Scientist: The surface our minibinder covers is a mostly helical patch on a DNA alkylation repair protein from Bacillales, with both hydrophobic and acidic side chains.

The target sequence: MYEITKRNTAEYAIRPFLQTYHEDTLDILQQWIHDENSHIRRLVSEGTRPRLPWAKKIGALKGDFKNNLQLLEPLMNDPSKYVQKSVANHMNDITKEDKELVFQWLQQLRDKQHPIKLWIIKYGLRTIIKSGTLPKDFCF

The starting binder: SDFERRMKMFNYVDALFQRAIAKDNAKTAKAAKSGMSEAARRENRRKLKSIIAKLMRTVFEILIKLENGLDVSELVAELKAVEKEVDALA

Structure prediction before any mutation:
């Protein structure tokens, strides 16, 4: 109980802004991707996760998970493990809704040689890996 | 308790946010009726966005520091300054 409450304090605080002032909140979060404070960068990913455990679900940003992936893309090489874990969990949320979108996106990042912490991909795809549904031609 | 302090802070910031939005909605309704200039509308939007960014940043930093048992007096003072900005919205 206490740990859930503690974790949800920061994510909980972002929800009114996303629900009421969606477009401008996203603009603010886009600026925070480059923040020197890893807690602020983590909030960009964690606060926009489509599936937080007990919090009100926000779903896909603007109804399209491509917007979520766009937000995560610059964080895929973040030096902070704290940020990396949030990005991986956010990706995992999306794989439960549209795994083909995530595969296509990851292939695009590979093709353009986008810098990536490989641990993020391994952990983010953990559900797909465990279930044996990773495509045979997936190469990262 | 530590949870009660964090929830009190969250509720305070949420109230400020809702007050800022209500003032902006009232201005938008006036602009549609009275012919406020596009430059004035753009400036009002800029002020609101600045206030929202400050509210978001300040509450998150306060909640993080409270989680770690750290002093938040300076951030609370910043939040009170933002409240004055909200009150100054026409």
């Amino acid at each position: 109980m206490y740990e859930i409450t503690k974790r949800n304090t920061a994510e909980y605080a972002i929800r009114p802004f996303l629900q009421t002032y969606h477009e401008d909140t996203l603009d603010i979060l886009q600026q925070w991707i480059h923040d020197e404070n890893s807690h602020i960068r983590r909030l960009v990913s964690e606060g926009t996760r489509p599936r937080l455990p007990w919090a009100k679900k926000i779903g896909a940003l603007k109804g399209d998970f491509k917007n979520n992936l766009q937000l995560l893309e610059p964080l895929m090489n973040d030096p902070s493990k704290y940020v990396q874990k949030s990005v991986a969990n956010h990706m995992n949320d999306i794989t439960k809704e549209d795994k083909e979108l995530v595969f296509q996106w990851l292939q695009q990042l590979r093709d353009k040689q986008h810098p990536i912490k490989l641990w993020i991909i391994k952990y983010g795809l953990r559900t797909i890996i465990k279930s044996g549904t990773l495509p045979k031609d997936f190469c990262f | 308790s530590d949870f009660e302090r964090r929830m009190k802070m969250f509720n305070y910031v949420d109230a400020l946010f809702q007050r800022a939005i209500a003032k902006d909605n009232a201005k938008t309704a006036k602009a549609a009726k009275s012919g406020m200039s596009e430059a004035a509308r753009r400036e009002n939007r800029r002020k609101l966005k600045s206030i929202i960014a400050k509210l978001m940043r300040t509450v998150f930093e306060i909640l993080i520091k409270l989680e770690n048992g750290l002093d938040v007096s300076e951030l609370v003072a910043e939040l009170k300054a933002v409240e004055k900005e909200v009150d100054a919205l026409a």

What happens with tyrosine in place of Phe3, on the binder's first helix?

Colleague: Every structure and binding effect I describe is computed rather than measured. Phe3 rests against target Thr5. The variant is predicted to bind far better and becomes the working design. Tyr3 lies against target Lys6, and contacts appear with target Ala10 and Ile28. A more polar ring may suit this spot, though that hardly explains so large a gain.

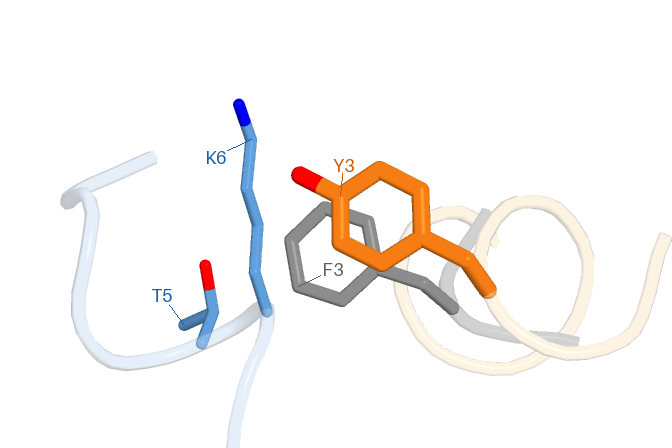
Tyrosine (orange) in place of Phe3 (gray), with target Thr5 and Lys6 (blue). Dashes in these pictures mark polar contacts in a single prediction; only those that persist from model to model count as bonds in the text.

Scientist: And glutamine in place of Met56, on the second helix?

Colleague: Met56 nestles among target Ile14, Phe17, Thr25, Ile28 and Trp32. Predicted affinity decreases sharply. The variant cannot be placed reliably, but an amide is probably costly to bury among such hydrophobic neighbours.

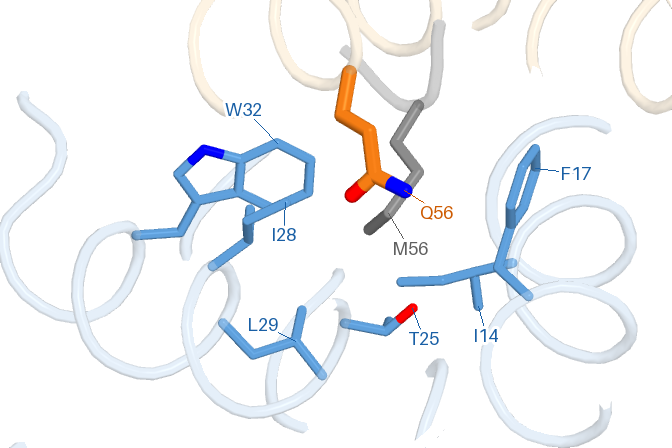
Glutamine in place of Met56, with target Ile14, Phe17, Ile28 and Trp32.

Scientist: What about aspartate in place of the binder's Phe17?

Colleague: That first-helix ring contacts target Pro16, Phe17, Thr20 and Tyr21. The variant is a far poorer predicted binder. Aspartate only grazes those residues, and a short, charged group presumably cannot replace broad nonpolar packing.

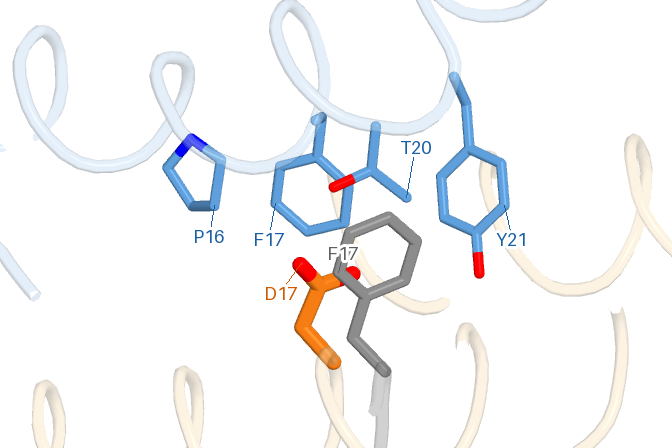
Aspartate in place of binder Phe17, with target Pro16, Phe17, Thr20 and Tyr21.

Scientist: And tyrosine in place of Phe17?

Colleague: Starting from the same ring contacts, this variant greatly underperforms in silico. The binder shifts, and Tyr17 touches target Tyr21 and hydrogen-bonds to target Asp24. The hydroxyl's need for a partner may draw the ring from its hydrophobic seat.

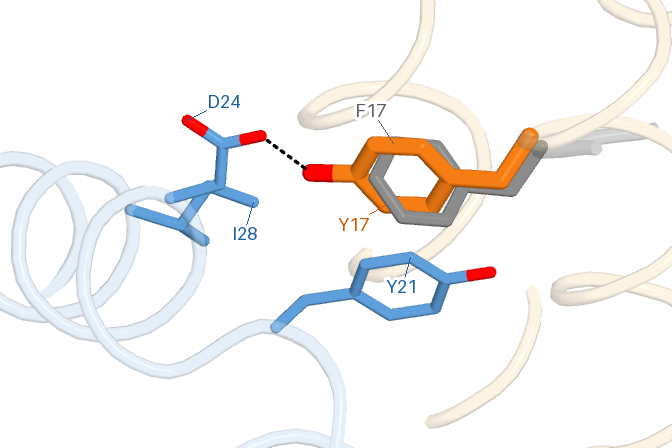
Tyrosine in place of binder Phe17, old binder overlaid on the new pose, with target Tyr21 and Asp24.

Scientist: How does asparagine in place of Lys49 fare?

Colleague: Lys49, on the second helix, touches target Asp24 and Ile28 and forms a salt bridge with target Asp27. The variant is predicted to bind worse. The binder moves and asparagine merely brushes target Asp24, probably lacking the reach and charge to pair with Asp27.

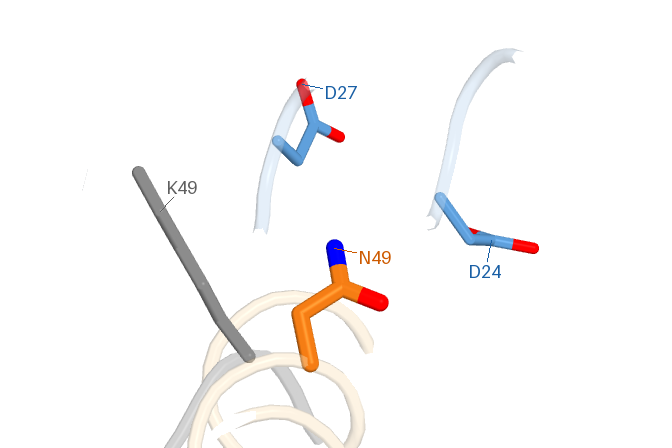
Asparagine in place of Lys49, old binder overlaid on the new pose, with target Asp24 and Asp27.

Scientist: Further along that helix, methionine in place of Phe60?

Colleague: Phe60 sits against target Ala10, His39, Ile40 and Leu43. Predicted affinity decreases. Methionine reaches target Ala13, Ile14 and Trp32 but leaves His39 and Ile40, suggesting that a flexible chain fits less well than a flat ring.

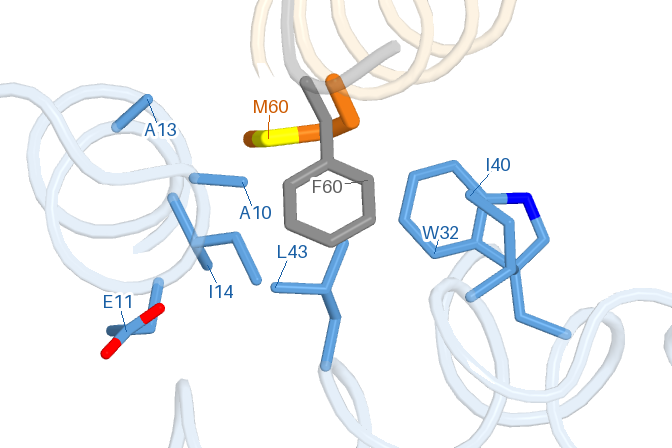
Methionine in place of Phe60, with target Ala10, Ala13, Ile14, Trp32 and Leu43.

Scientist: And isoleucine in place of Phe60?

Colleague: It replaces the same ring, and the variant is expected to be a weaker binder. Isoleucine meets target Ile14, Trp32 and Leu43 but misses His39. Hydrophobicity alone seems insufficient here.

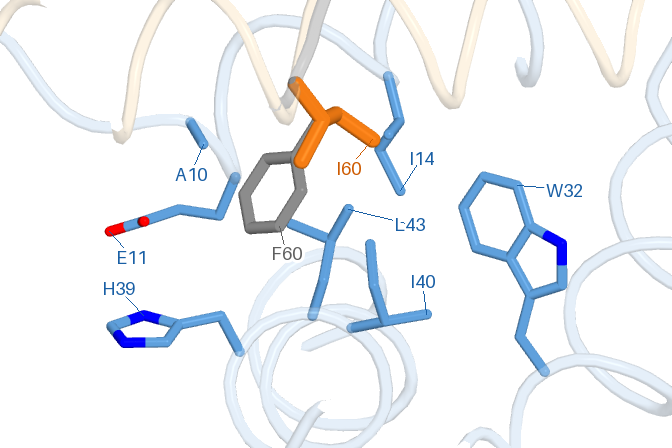
Isoleucine in place of Phe60, with target Ile14, Trp32, His39 and Leu43.

Scientist: What about arginine in place of Lys49?

Colleague: The lysine pairs with target Asp27. This variant is predicted to bind far worse. Arginine keeps that salt bridge, and although binder Ile64 parts from target Ala10, the contacts don't explain such a drop.

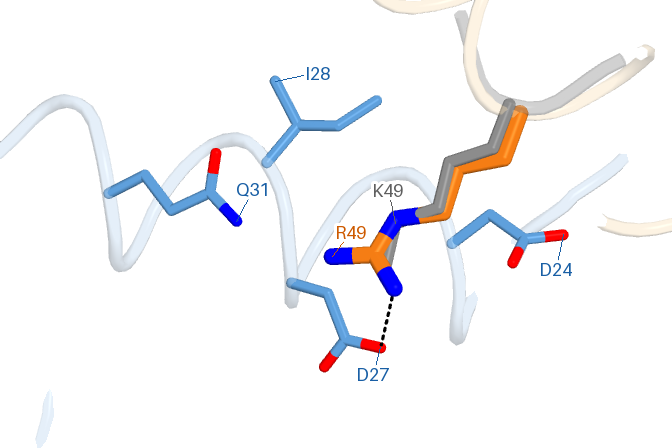
Arginine in place of Lys49, with target Asp24, Asp27, Ile28 and Gln31.

Scientist: And tyrosine in place of Phe60?

Colleague: The old ring again lies against target Ala10, His39, Ile40 and Leu43. The variant outperforms the working design in silico, so Tyr60 is carried forward with Tyr3. It retains most of that packing, adds target Thr9 and Ala13, and hydrogen-bonds to target Arg42. The likely advantage is an aromatic shape with a polar tip.

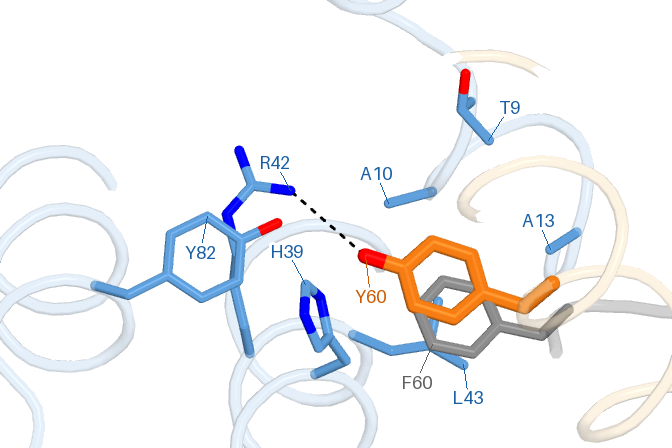
Tyrosine in place of Phe60, with target Thr9, His39, Arg42 and Leu43.

Scientist: With Tyr60 present, what does tyrosine in place of Phe17 do?

Colleague: Binder Phe17 still covers target Pro16, Phe17, Thr20 and Tyr21. The variant is a poorer predicted binder. Of those partners tyrosine keeps only Tyr21, while bonding to target Asp24, apparently again a poor trade for the lost packing.

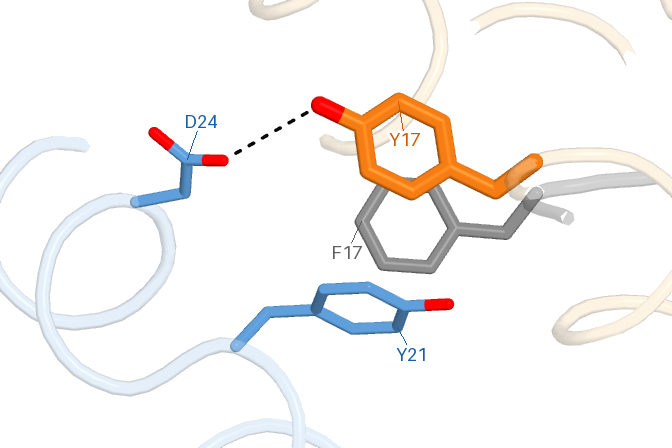
Tyrosine in place of binder Phe17, old binder overlaid on the new pose, with target Tyr21 and Asp24.

Scientist: And leucine in place of Phe10, on the first helix?

Colleague: Phe10 leans on target Tyr12. Predicted affinity is about the same, and Phe10 stays. Leucine makes the same contact, which evidently needs no aromatic ring.

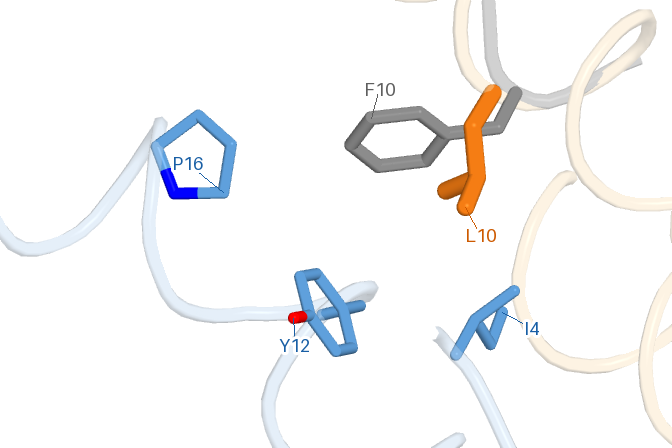
Leucine in place of Phe10, with target Ile4, Tyr12 and Pro16.

Scientist: On that helix too, valine in place of Ile21?

Colleague: Ile21 touches target Thr20 and Tyr21. The variant is predicted to bind about equally well and is not adopted. Valine reaches both, so the extra carbon seems dispensable.

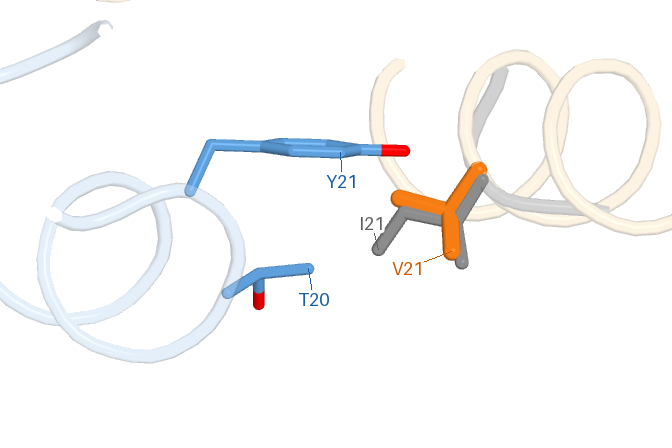
Valine in place of Ile21, with target Thr20 and Tyr21.

Scientist: How about valine in place of Tyr60?

Colleague: Tyr60 spans target Thr9, Ala10, Ala13, His39 and Leu43 and bonds to Arg42. The variant underperforms in silico. The binder repositions, with valine against target Ala10, Trp32 and Leu43. It is probably too short to cover the ring's site.

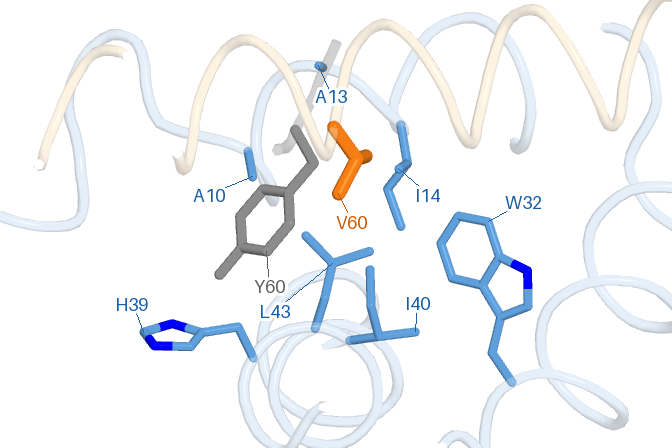
Valine in place of Tyr60, with target Ala10, Trp32, His39 and Leu43.

Scientist: And histidine in place of Tyr3?

Colleague: In the current working design, Tyr3 only skims target Ile4. Predicted affinity hardly moves, and tyrosine stays. Histidine finds no lasting partner, so there may be little contact to lose in this arrangement.

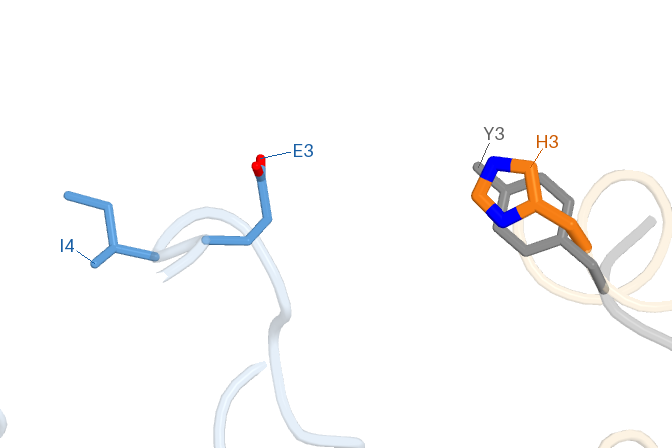
Histidine in place of Tyr3, with target Glu3 and Ile4.

Scientist: What about alanine in place of Tyr60?

Colleague: The tyrosine has its broad packing and its bond to target Arg42. The variant is expected to be a weaker binder. Alanine scarcely reaches target Ala10 and Leu43, probably leaving the site underfilled, and binder Glu67 loses a hydrogen bond to target Thr9.

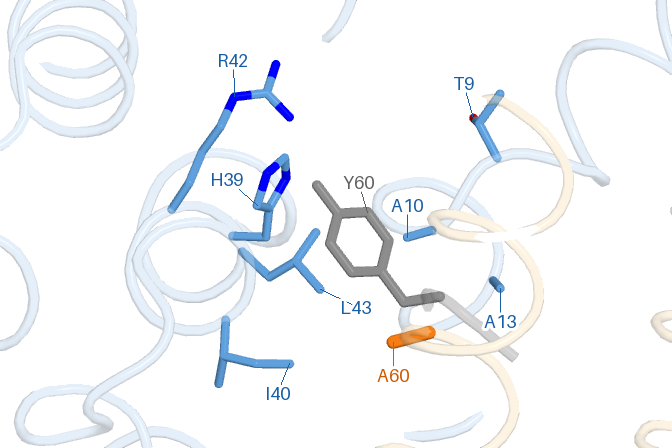
Alanine in place of Tyr60, with target Thr9, Ala10, Arg42 and Leu43.

Scientist: And lysine in place of Leu55, on the second helix?

Colleague: Leu55 presses against target Phe17. Predicted affinity decreases greatly. Lysine still touches that ring, so the likely cost is bringing a charge into a hydrophobic part of the interface.

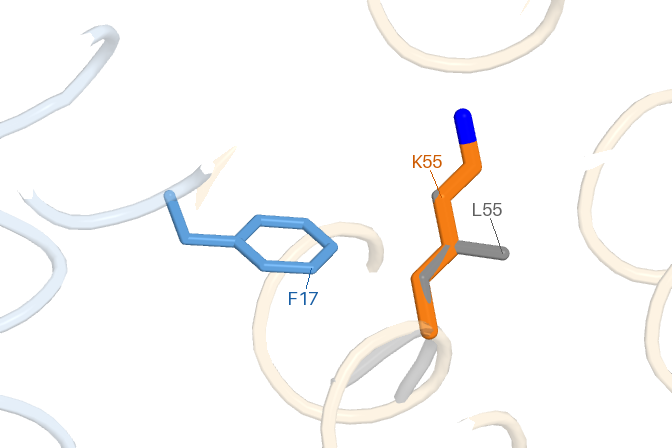
Lysine in place of Leu55, with target Phe17.

Scientist: What about leucine in place of the binder's Asp24?

Colleague: This first-helix aspartate touches and hydrogen-bonds to target Tyr21. The variant is a better predicted binder, and Leu24 joins the working design. Leucine lies against Tyr21 and bonds to it through the backbone, and a nonpolar side chain plausibly suits that ring better. Distant contacts may also matter: binder Tyr3 and Arg6 gain hydrogen bonds to target Glu3 and Tyr2, respectively. However, Arg6 nears the like charge of target Lys6, and binder Phe17 leaves target Pro16 and Thr20.

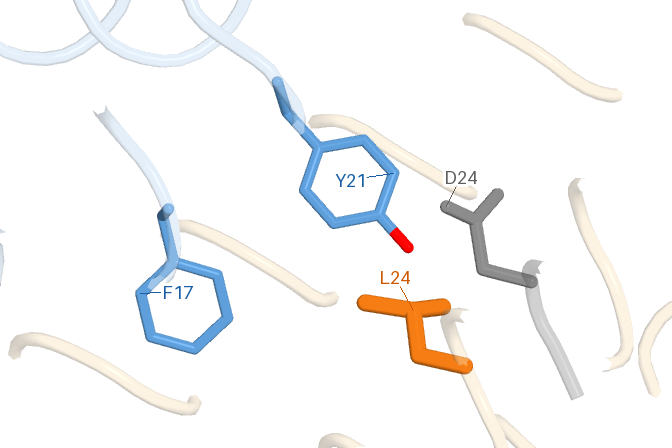
Leucine in place of binder Asp24, old binder overlaid on the new pose, with target Phe17 and Tyr21.

Scientist: Next door, tyrosine in place of Asn25?

Colleague: Asn25 hydrogen-bonds to target Tyr21 through both side chain and backbone. The variant performs about the same in silico, so Asn25 stays. Tyrosine rests on target Thr20 and Tyr21 and bonds to Thr20, seemingly an even exchange.

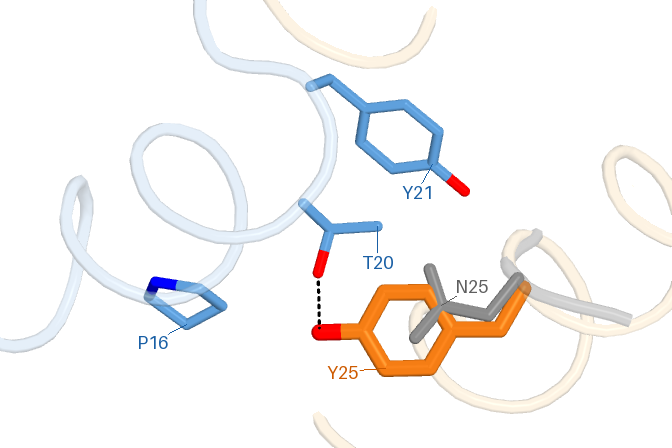
Tyrosine in place of Asn25, with target Pro16, Thr20 and Tyr21.

Scientist: And arginine in place of Lys49, in this working design?

Colleague: Here lysine touches target Asp24 and forms its salt bridge with Asp27. Predicted affinity is essentially unchanged, and lysine stays. Arginine bridges to both acids without evident benefit. Given its large penalty earlier, its effect seems to depend on the rest of the binder.

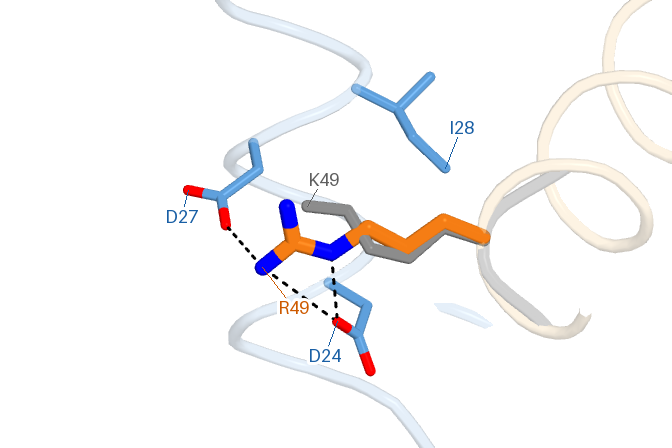
Arginine in place of Lys49, with target Asp24, Asp27 and Ile28.

Scientist: Which design comes out best overall?

Colleague: The one carrying Tyr3, Leu24 and Tyr60. It is predicted to bind far better than the start, and its interface is modelled with confidence.

Its sequence: SDYERRMKMFNYVDALFQRAIAKLNAKTAKAAKSGMSEAARRENRRKLKSIIAKLMRTVYEILIKLENGLDVSELVAELKAVEKEVDALA

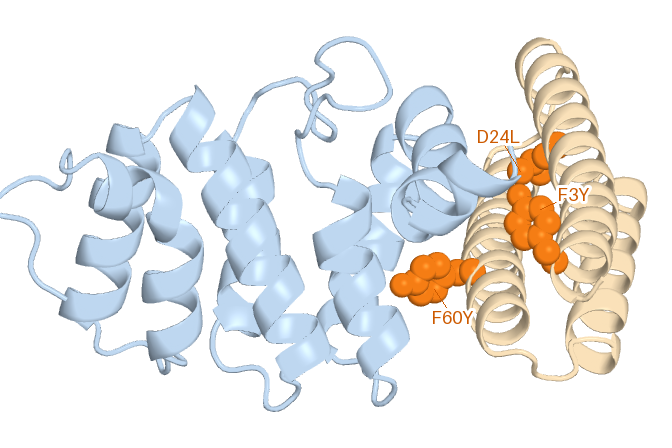
The whole final complex, target pale blue and binder pale orange, with side chains that differ from the start as orange spheres.

Scientist: So what does this target want from a binder?

Colleague: The predictions favor a hydrophobic core, with binder Phe17, Leu55 and Met56 gathered around the target's Phe17. They favor an aromatic ring at binder position 60, beside target His39 and Leu43. Tyrosine does best there, although its bond to target Arg42 is absent from the final model. Leucine is preferred to aspartate at binder position 24, against target Tyr21, and tyrosine to phenylalanine at position 3, where histidine later does about as well. At position 49, lysine is the most dependable partner for target Asp27. Binder positions 10, 21 and 25 each tolerate the one change tried.

The predictions argue against charged or polar groups in the core, even an added hydroxyl at position 17, against shortening Lys49 to asparagine, and against giving up the ring at position 60.